Mutating a nanobody against a STAS-like domain

The surface this nanobody covers is mostly helical, with a little strand and loop alongside, and it mixes hydrophobic side chains with lysines and other polar groups. It belongs to a STAS-like domain-containing protein from Gammaproteobacteria. All structures and effects on binding described here are computed predictions, not laboratory measurements.

Target sequence: MDNCLISLPNEFQTLATRKTGNSARQKLLEHLSHSNKVTLDFGDSTISPSFADELIGILAKDMGFDNFKQQVRMINVSASSQAIIKHVLTQRLYSHVA

Starting nanobody: EVQLVESGGGLVQAGDSLRLSCTASGRILSPAAIAWFRQAPGKEREFVSVIRMSDGSTDYADSVRGRFSISADSAKNTVYLQMNSLKPEDTAVYYCAVDLVDVFGQAYRPSAYQHWGQGTQVTVSS

The predicted pose of the binder on its target:
Amino acid sequence: MDNCLISLPNEFQTLATRKTGNSARQKLLEHLSHSNKVTLDFGDSTISPSFADELIGILAKDMGFDNFKQQVRMINVSASSQAIIKHVLTQRLYSHVA
Amino acid sequence: EVQLVESGGGLVQAGDSLRLSCTASGRILSPAAIAWFRQAPGKEREFVSVIRMSDGSTDYADSVRGRFSISADSAKNTVYLQMNSLKPEDTAVYYCAVDLVDVFGQAYRPSAYQHWGQGTQVTVSS
Repeated sequence: MDNCLISLPNEFQTLATRKTGNSARQKLLEHLSHSNKVTLDFGDSTISPSFADELIGILAKDMGFDNFKQQVRMINVSASSQAIIKHVLTQRLYSHVA
Repeated sequence: EVQLVESGGGLVQAGDSLRLSCTASGRILSPAAIAWFRQAPGKEREFVSVIRMSDGSTDYADSVRGRFSISADSAKNTVYLQMNSLKPEDTAVYYCAVDLVDVFGQAYRPSAYQHWGQGTQVTVSS
């Protein structure tokens, strides 16, 4: 199993936009096509809710929570970023369209 | 909207056992963790125990390890706290709480939990 680390603050110019969140998600999905697990290193950086939803929220909804938890590891996540990530995950995983 | 209702509290003597129940509105889904906290008068709310619905794993505060046991019955949407060998120091209001998406494993902090029950009083006399 190859190196599956994405250092978000080192590899992306901002962690504040949907565009950059989508780019990070596409890179993660490319790694998952060759590996069973990818680690996202947040470097204790600040993230926006829109970035978090695009990278994490949408990903977890599309993969399903069990696959997401098994295949995606998140490290160096500040308390404020953890709250944002939990919020976007809750919205995606518990929300239903009527 | 998740609502939690605790039951099973009461007055018992030291050495007795009690079983607390926490029933959630709707189903308890795989991403969730459900925990018990307790708060004695004049003290901060403290962690007691947690069960993670994704794999059934559990953890306990050192002060209750070996005496308390947490379990779930997902068919009844209910989590239980079996409390054995009760001590006067266990006297507190016991709260259940749910973290709807348990991804960071910081189950010991009240701030990890979005929904809380009203609490049930447990009083242990010597």

Each chain is numbered sequentially, without an antibody numbering scheme. Mutations are always in the nanobody, and each mutant is compared with the parent, the best design so far.

The first mutant is S54→L + D102→W + F104→Y. S54 and the backbone of D102 hydrogen-bond to target K69, while F104 lies against target M74, V77, Q82, I85 and K86. The result is a large predicted loss. The mutant cannot be placed reliably on the target, so crowding by the bigger side chains is only a guess.

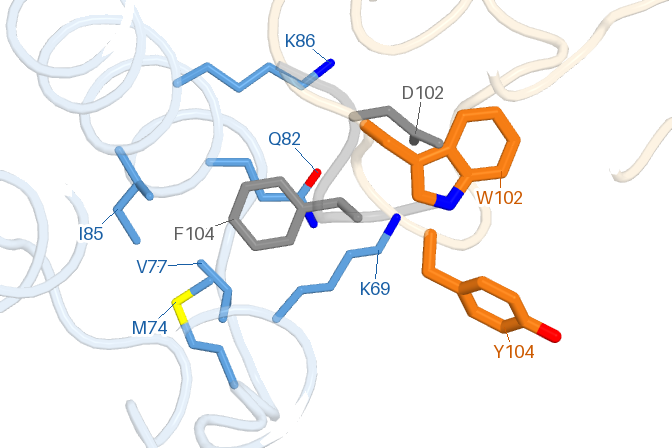
F104→Y and D102→W overlaid on the parent's pose near target K69, M74 and Q82, with old side chains gray, new ones orange and target residues blue. Throughout, dashed lines are the polar contacts of just the one model drawn; the text counts only contacts that most of the models share.

A33→V + V103→I pairs a CDR1 alanine that has no lasting contact with a CDR3 valine that touches target F65, M74 and L89. This mutant is predicted to bind better and becomes the parent. I103 keeps those neighbors and also reaches target F68 and K86, while V33 stays out of contact. The extra carbon may fill the hydrophobic patch more fully, though the mutations are not tested separately.

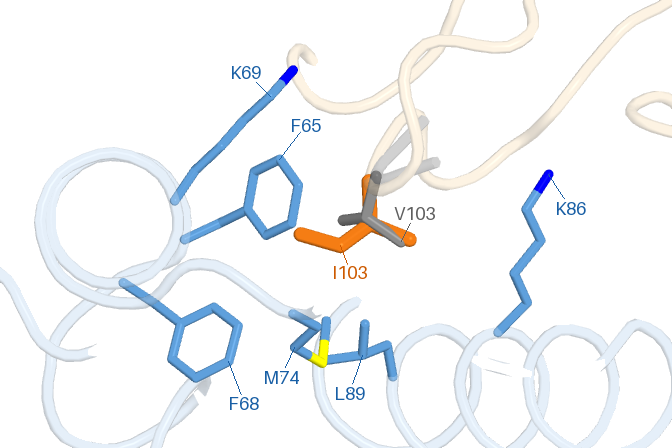
V103→I among target F65, F68, M74, K86 and L89.

Next comes L100→W + I103→F. L100 rests on target T90 and Y94, with a backbone hydrogen bond to Y94, and I103 occupies the patch just described. Predicted affinity is much lower. No dependable pose emerges, and one or both aromatic groups may simply be too large.

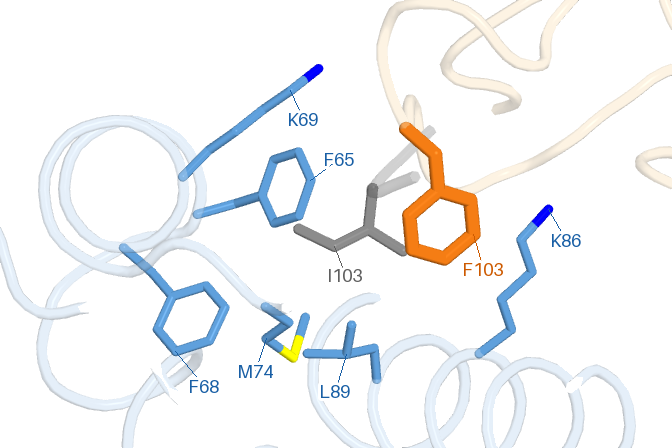
I103→F overlaid on the parent's pose beside target F65, F68, M74 and L89.

S30→G + S54→G removes serines that hydrogen-bond to target D66 and K69, respectively, in the starting design but have no stable partner in the parent. The pair is computed to be favorable and is carried forward. Neither glycine engages the target, so contacts do not explain the gain. Glycine's backbone freedom might let the loops settle more comfortably.

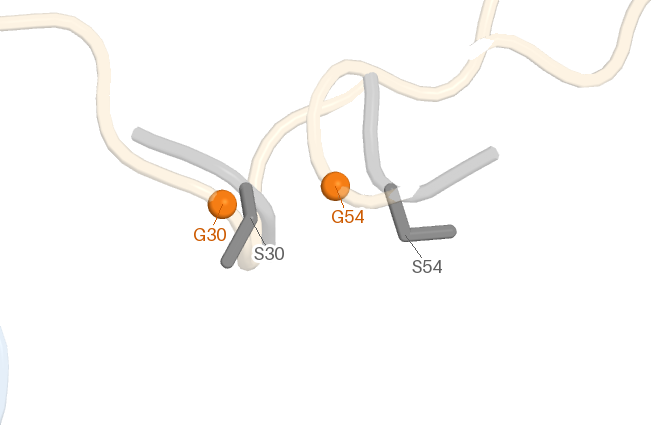
S54→G and S30→G, with no target residue near enough to draw.

In I28→L + F104→M, the isoleucine only grazes target Y94, whereas the phenylalanine spans target M74, V77, Q82, I85 and K86. The combination is predicted to be very harmful. L28 still grazes Y94, and nanobody L29 picks up target V97, but M104 retains only V77 and Q82. A flexible chain probably covers this site less well than a flat ring.

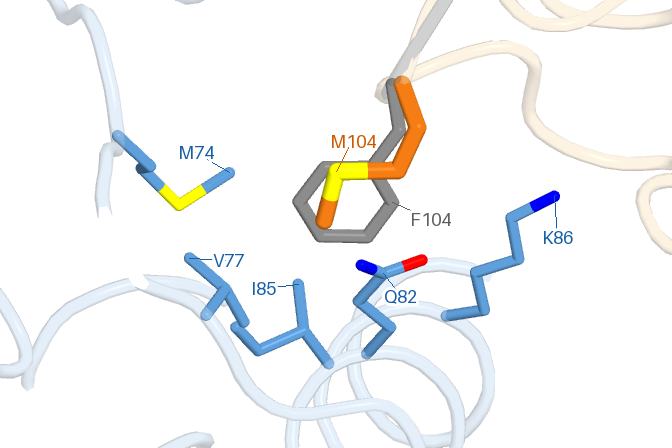
F104→M with target M74, V77, Q82, I85 and K86.

V101→L + D102→Y changes adjacent CDR3 residues. V101 sits among target F65, L89, T90 and L93, and D102 now holds target K69 by a salt bridge as well as its backbone hydrogen bond. The mutant is predicted to bind far worse. L101 loses T90, Y102 finds no steady partner, and nanobody P31 leaves target L93. Both the missing charge pair and the altered packing could contribute.

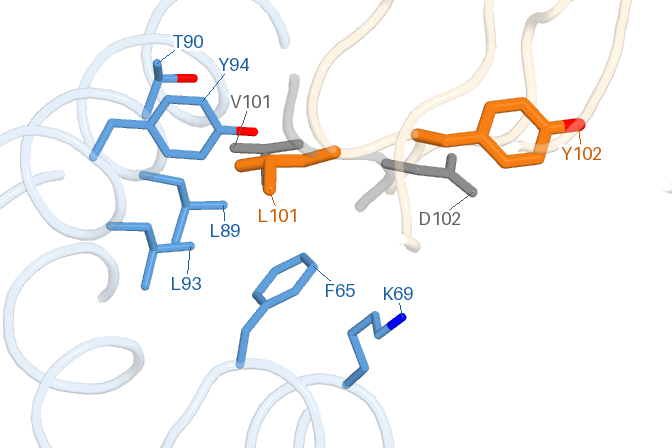
V101→L and D102→Y near target F65, K69, L89, T90 and L93.

L100→F + D102→E replaces the leucine on target T90 and Y94 and the aspartate on target K69. A large predicted loss follows. F100 keeps its Y94 contacts but not T90, and E102 keeps the salt bridge but not the backbone hydrogen bond. Hydrophobicity and charge are preserved, which suggests that shape or length matters at one or both positions.

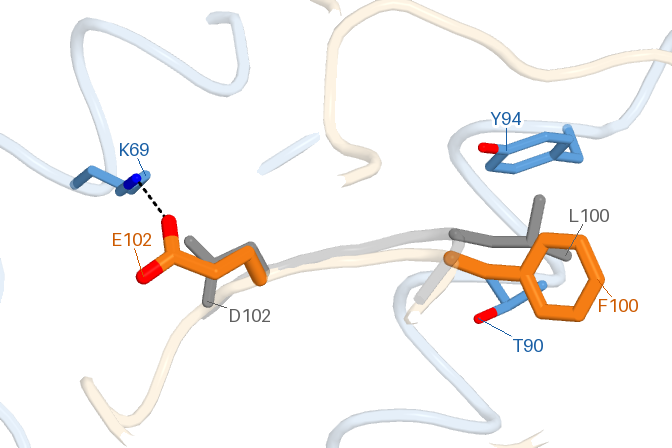
L100→F and D102→E beside target K69, T90 and Y94.

With L29→I + F104→Y, the residues in play are a leucine that touches target Y94 and bonds to it through the backbone, and the ring seated by target M74, V77 and I85. Predicted affinity is lower. I29 behaves like the leucine. Y104 hydrogen-bonds to the backbone of target Q82 and stays against Q82 and K86, but leaves M74, V77 and I85, while nanobody V101 gains a backbone bond to K86. The new polar contacts may not repay the lost hydrophobic burial.

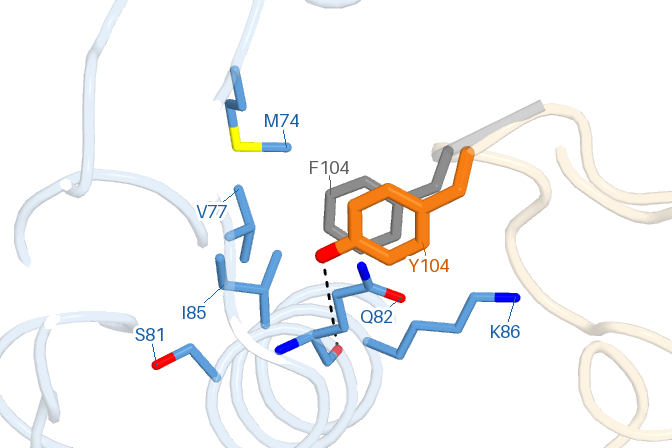
F104→Y among target M74, V77, Q82, I85 and K86.

P31→W + D102→L alters a proline lying on target F65 and L93, together with the partner of target K69. It is computed to be strongly unfavorable. W31 touches the same residues as the proline, but L102 merely brushes F65 and K69. The missing salt bridge is a plausible cause, although proline's rigidity may also count.

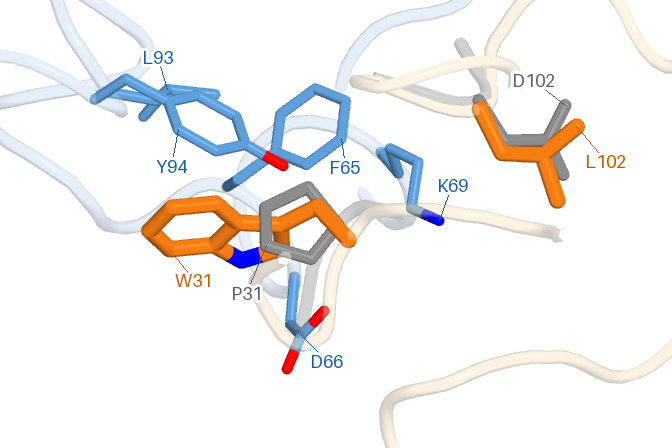
P31→W and D102→L near target F65, K69 and L93.

P31→S + L100→F + D102→W revisits both positions and adds the leucine on target T90 and Y94. This mutant is predicted to bind much worse. S31 keeps only target F65, F100 loses the backbone bond to Y94, and W102 hardly meets the target. Nanobody L29 gains target L93, but I103 comes away from target K86 and L89, suggesting that the disturbance spreads along CDR3.

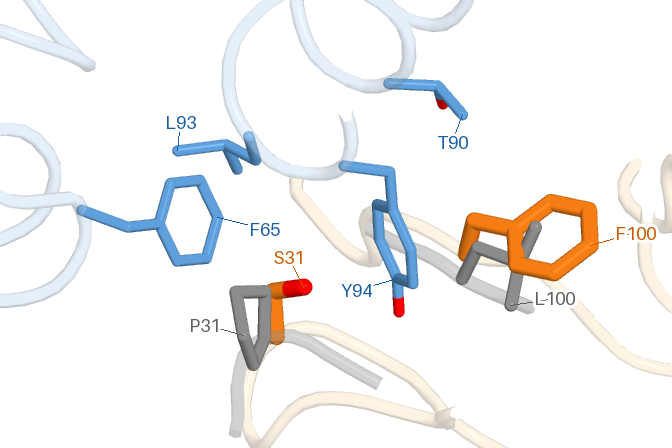
L100→F and P31→S with target F65, T90, L93 and Y94.

In CDR1, R27→G + L29→M changes an arginine that hydrogen-bonds to the backbone of target Y94 and a leucine that leans on the same tyrosine. The pair is predicted to be harmful. G27 only skims target Y94 and V97, and M29 stays against Y94 without the leucine's backbone bond. A looser hold on this edge of the site is the likely reason.

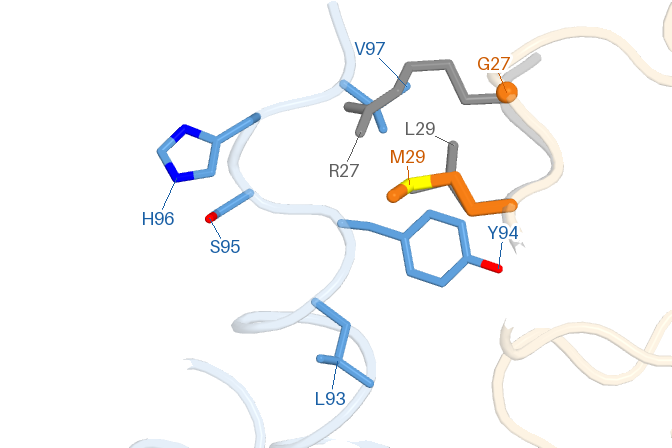
L29→M and R27→G beside target residues L93 through V97.

L100→I + I103→S takes the leucine from target T90 and Y94 and the isoleucine from the patch around target F65 and M74. Predicted affinity is far lower. I100 keeps T90 and its backbone bond but no longer rests on Y94, and S103 makes only glancing contact. The salt bridge from nanobody D102 to target K69 also disappears, as do the contacts of nanobody F104 and A112 with target K86, although V101 gains a backbone bond there. Small, polar serine probably leaves the patch underfilled.

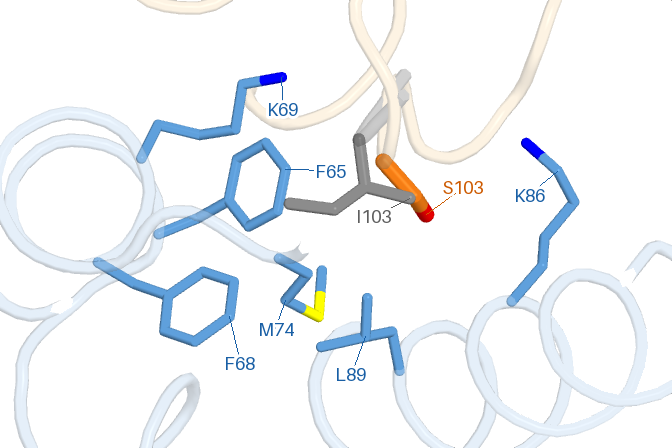
I103→S among target F65, F68, M74, K86 and L89.

In D99→Y + Q106→E, the aspartate forms a salt bridge with target K86 and the glutamine just reaches target Q82. The swap is computed to be highly unfavorable. Y99 lies against K86 and E106 takes over the bridge, yet nanobody I103 and A112 lose their contacts with that lysine. Where the negative charge sits may decide how K86 fits the rest of the loop.

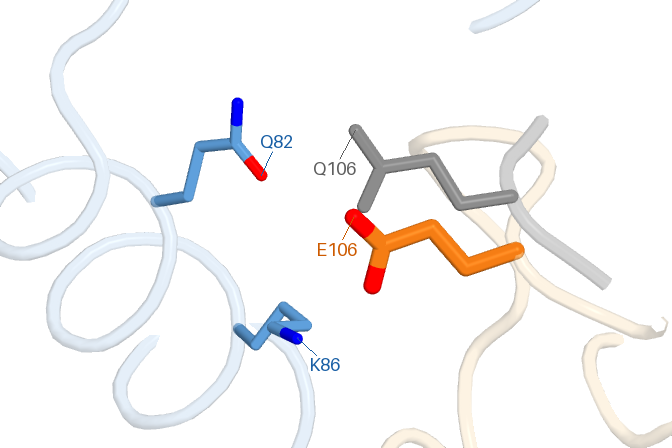
Q106→E next to target Q82 and K86.

R52→T + L100→I removes a positive charge close to target K69 and reshapes the leucine on target T90 and Y94. The outcome is a predicted loss. T52 makes no lasting contact, and I100 again keeps T90 and the backbone bond while giving up its packing against Y94. Any relief from charge repulsion seems outweighed, perhaps by isoleucine's poorer fit.

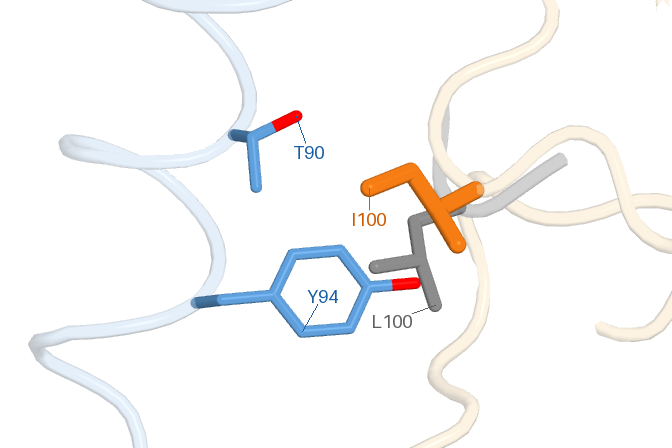
L100→I beside target T90 and Y94.

A32→G + I103→V trims an alanine that brushes target Y94 and restores the original valine in the hydrophobic patch. The pair is predicted to be harmless, with essentially no change, and the parent stays. V103 touches only target F65 and L89, nanobody D102 loses its salt bridge, and L29 gains target V97. The contacts do not readily explain the tie, which cautions against treating either the isoleucine or that bridge as essential.

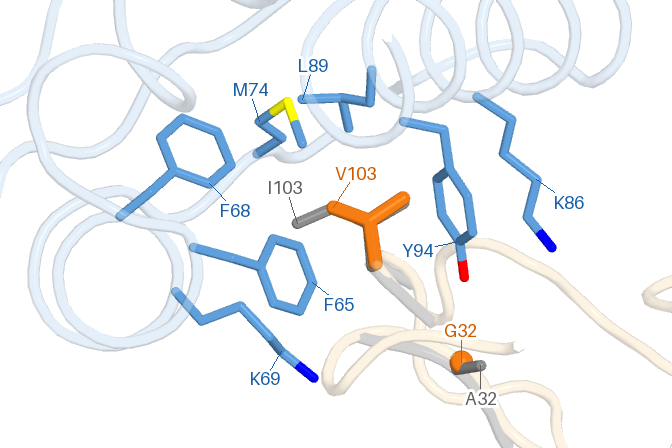
I103→V and A32→G near target F65, F68, M74, L89 and Y94.

R27→W + D102→Q replaces the arginine bonded to the backbone of target Y94 and the aspartate paired with target K69. This brings a large predicted loss. The modelled complex is too uncertain to read contacts from, though weakening both polar attachments could be responsible.

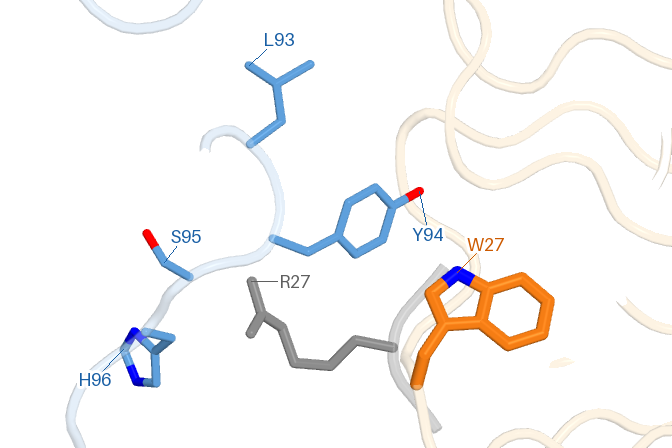
R27→W overlaid on the parent's pose beside target L93, Y94, S95 and H96.

G56→R + G105→S + Y108→R changes residues that have no consistent contact with the target. The set is predicted to be helpful and gives the new parent. S105 hydrogen-bonds to target K69, while neither arginine finds a steady partner. The added bond may help secure CDR3, but indirect effects of the arginines cannot be excluded.

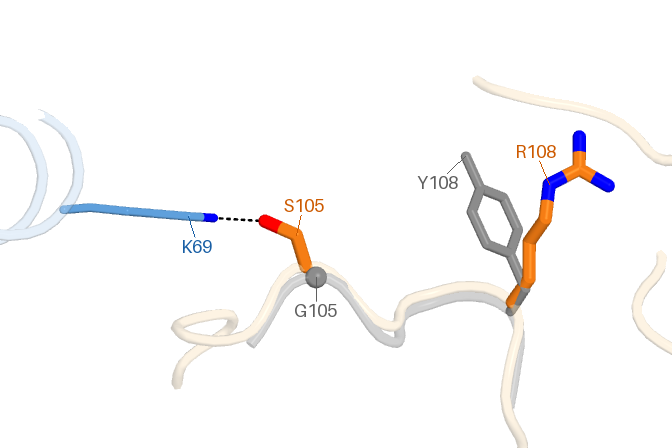
G105→S and Y108→R with target K69.

L100→M + D102→F + F104→Y acts on the leucine against target Y94, the aspartate at target K69 and the ring beside target V77. The mutant is predicted to bind far worse. M100 preserves the leucine's contacts, but F102 cannot form the salt bridge and Y104 loses V77. Nanobody S105 and I103 let go of K69, and I103 also leaves target K86, where V101 gains a backbone bond. Disruption around K69 is a likely contributor.

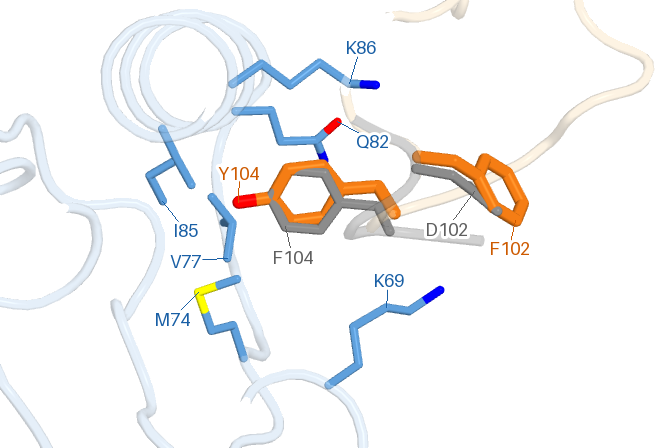
F104→Y and D102→F near target K69, M74, V77, Q82 and K86.

The best design overall carries S30→G + A33→V + S54→G + G56→R + V103→I + G105→S + Y108→R. Its predicted affinity is much higher than that of the starting nanobody, and its interface is modelled with confidence.

Final nanobody: EVQLVESGGGLVQAGDSLRLSCTASGRILGPAVIAWFRQAPGKEREFVSVIRMGDRSTDYADSVRGRFSISADSAKNTVYLQMNSLKPEDTAVYYCAVDLVDIFSQARRPSAYQHWGQGTQVTVSS

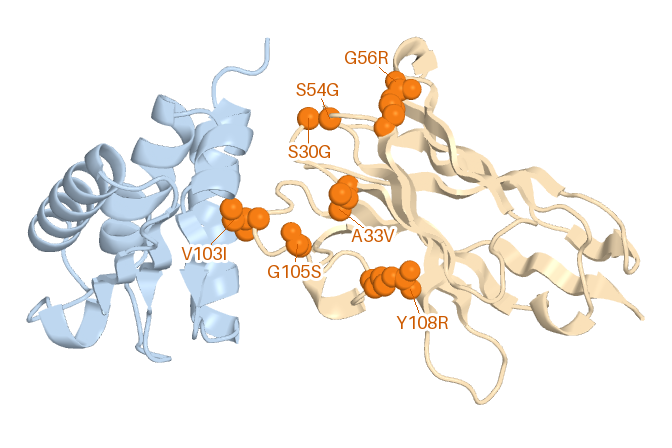
The whole final complex, with the target pale blue, the nanobody pale orange and side chains that differ from the start as orange spheres.

On this target, the predictions favor a closely fitted hydrophobic CDR3. That means leucine at 100 against target Y94, valine at 101 among target F65, L89, T90 and L93, isoleucine or perhaps valine at 103 by target F65 and L89, and phenylalanine at 104 reaching target M74, V77 and I85. Around this core they favor polar partners for the target's lysines: aspartate at 99 and the backbone of A112 for K86, and aspartate at 102, possibly aided by serine at 105, for K69. In CDR1, R27, L29 and P31 cover target V97, Y94, L93 and F65, and glycines are well accommodated at nanobody positions 30 and 54.

The predictions disfavor aromatic residues at nanobody positions 100 and 103, serine at 103, tyrosine or methionine at 104, and moving the charge away from 99. Every mutant that replaces D102, even with glutamate, shows a large predicted loss. Because the mutations always come in groups, these preferences are inferences, firmest where the same pattern recurs in different combinations.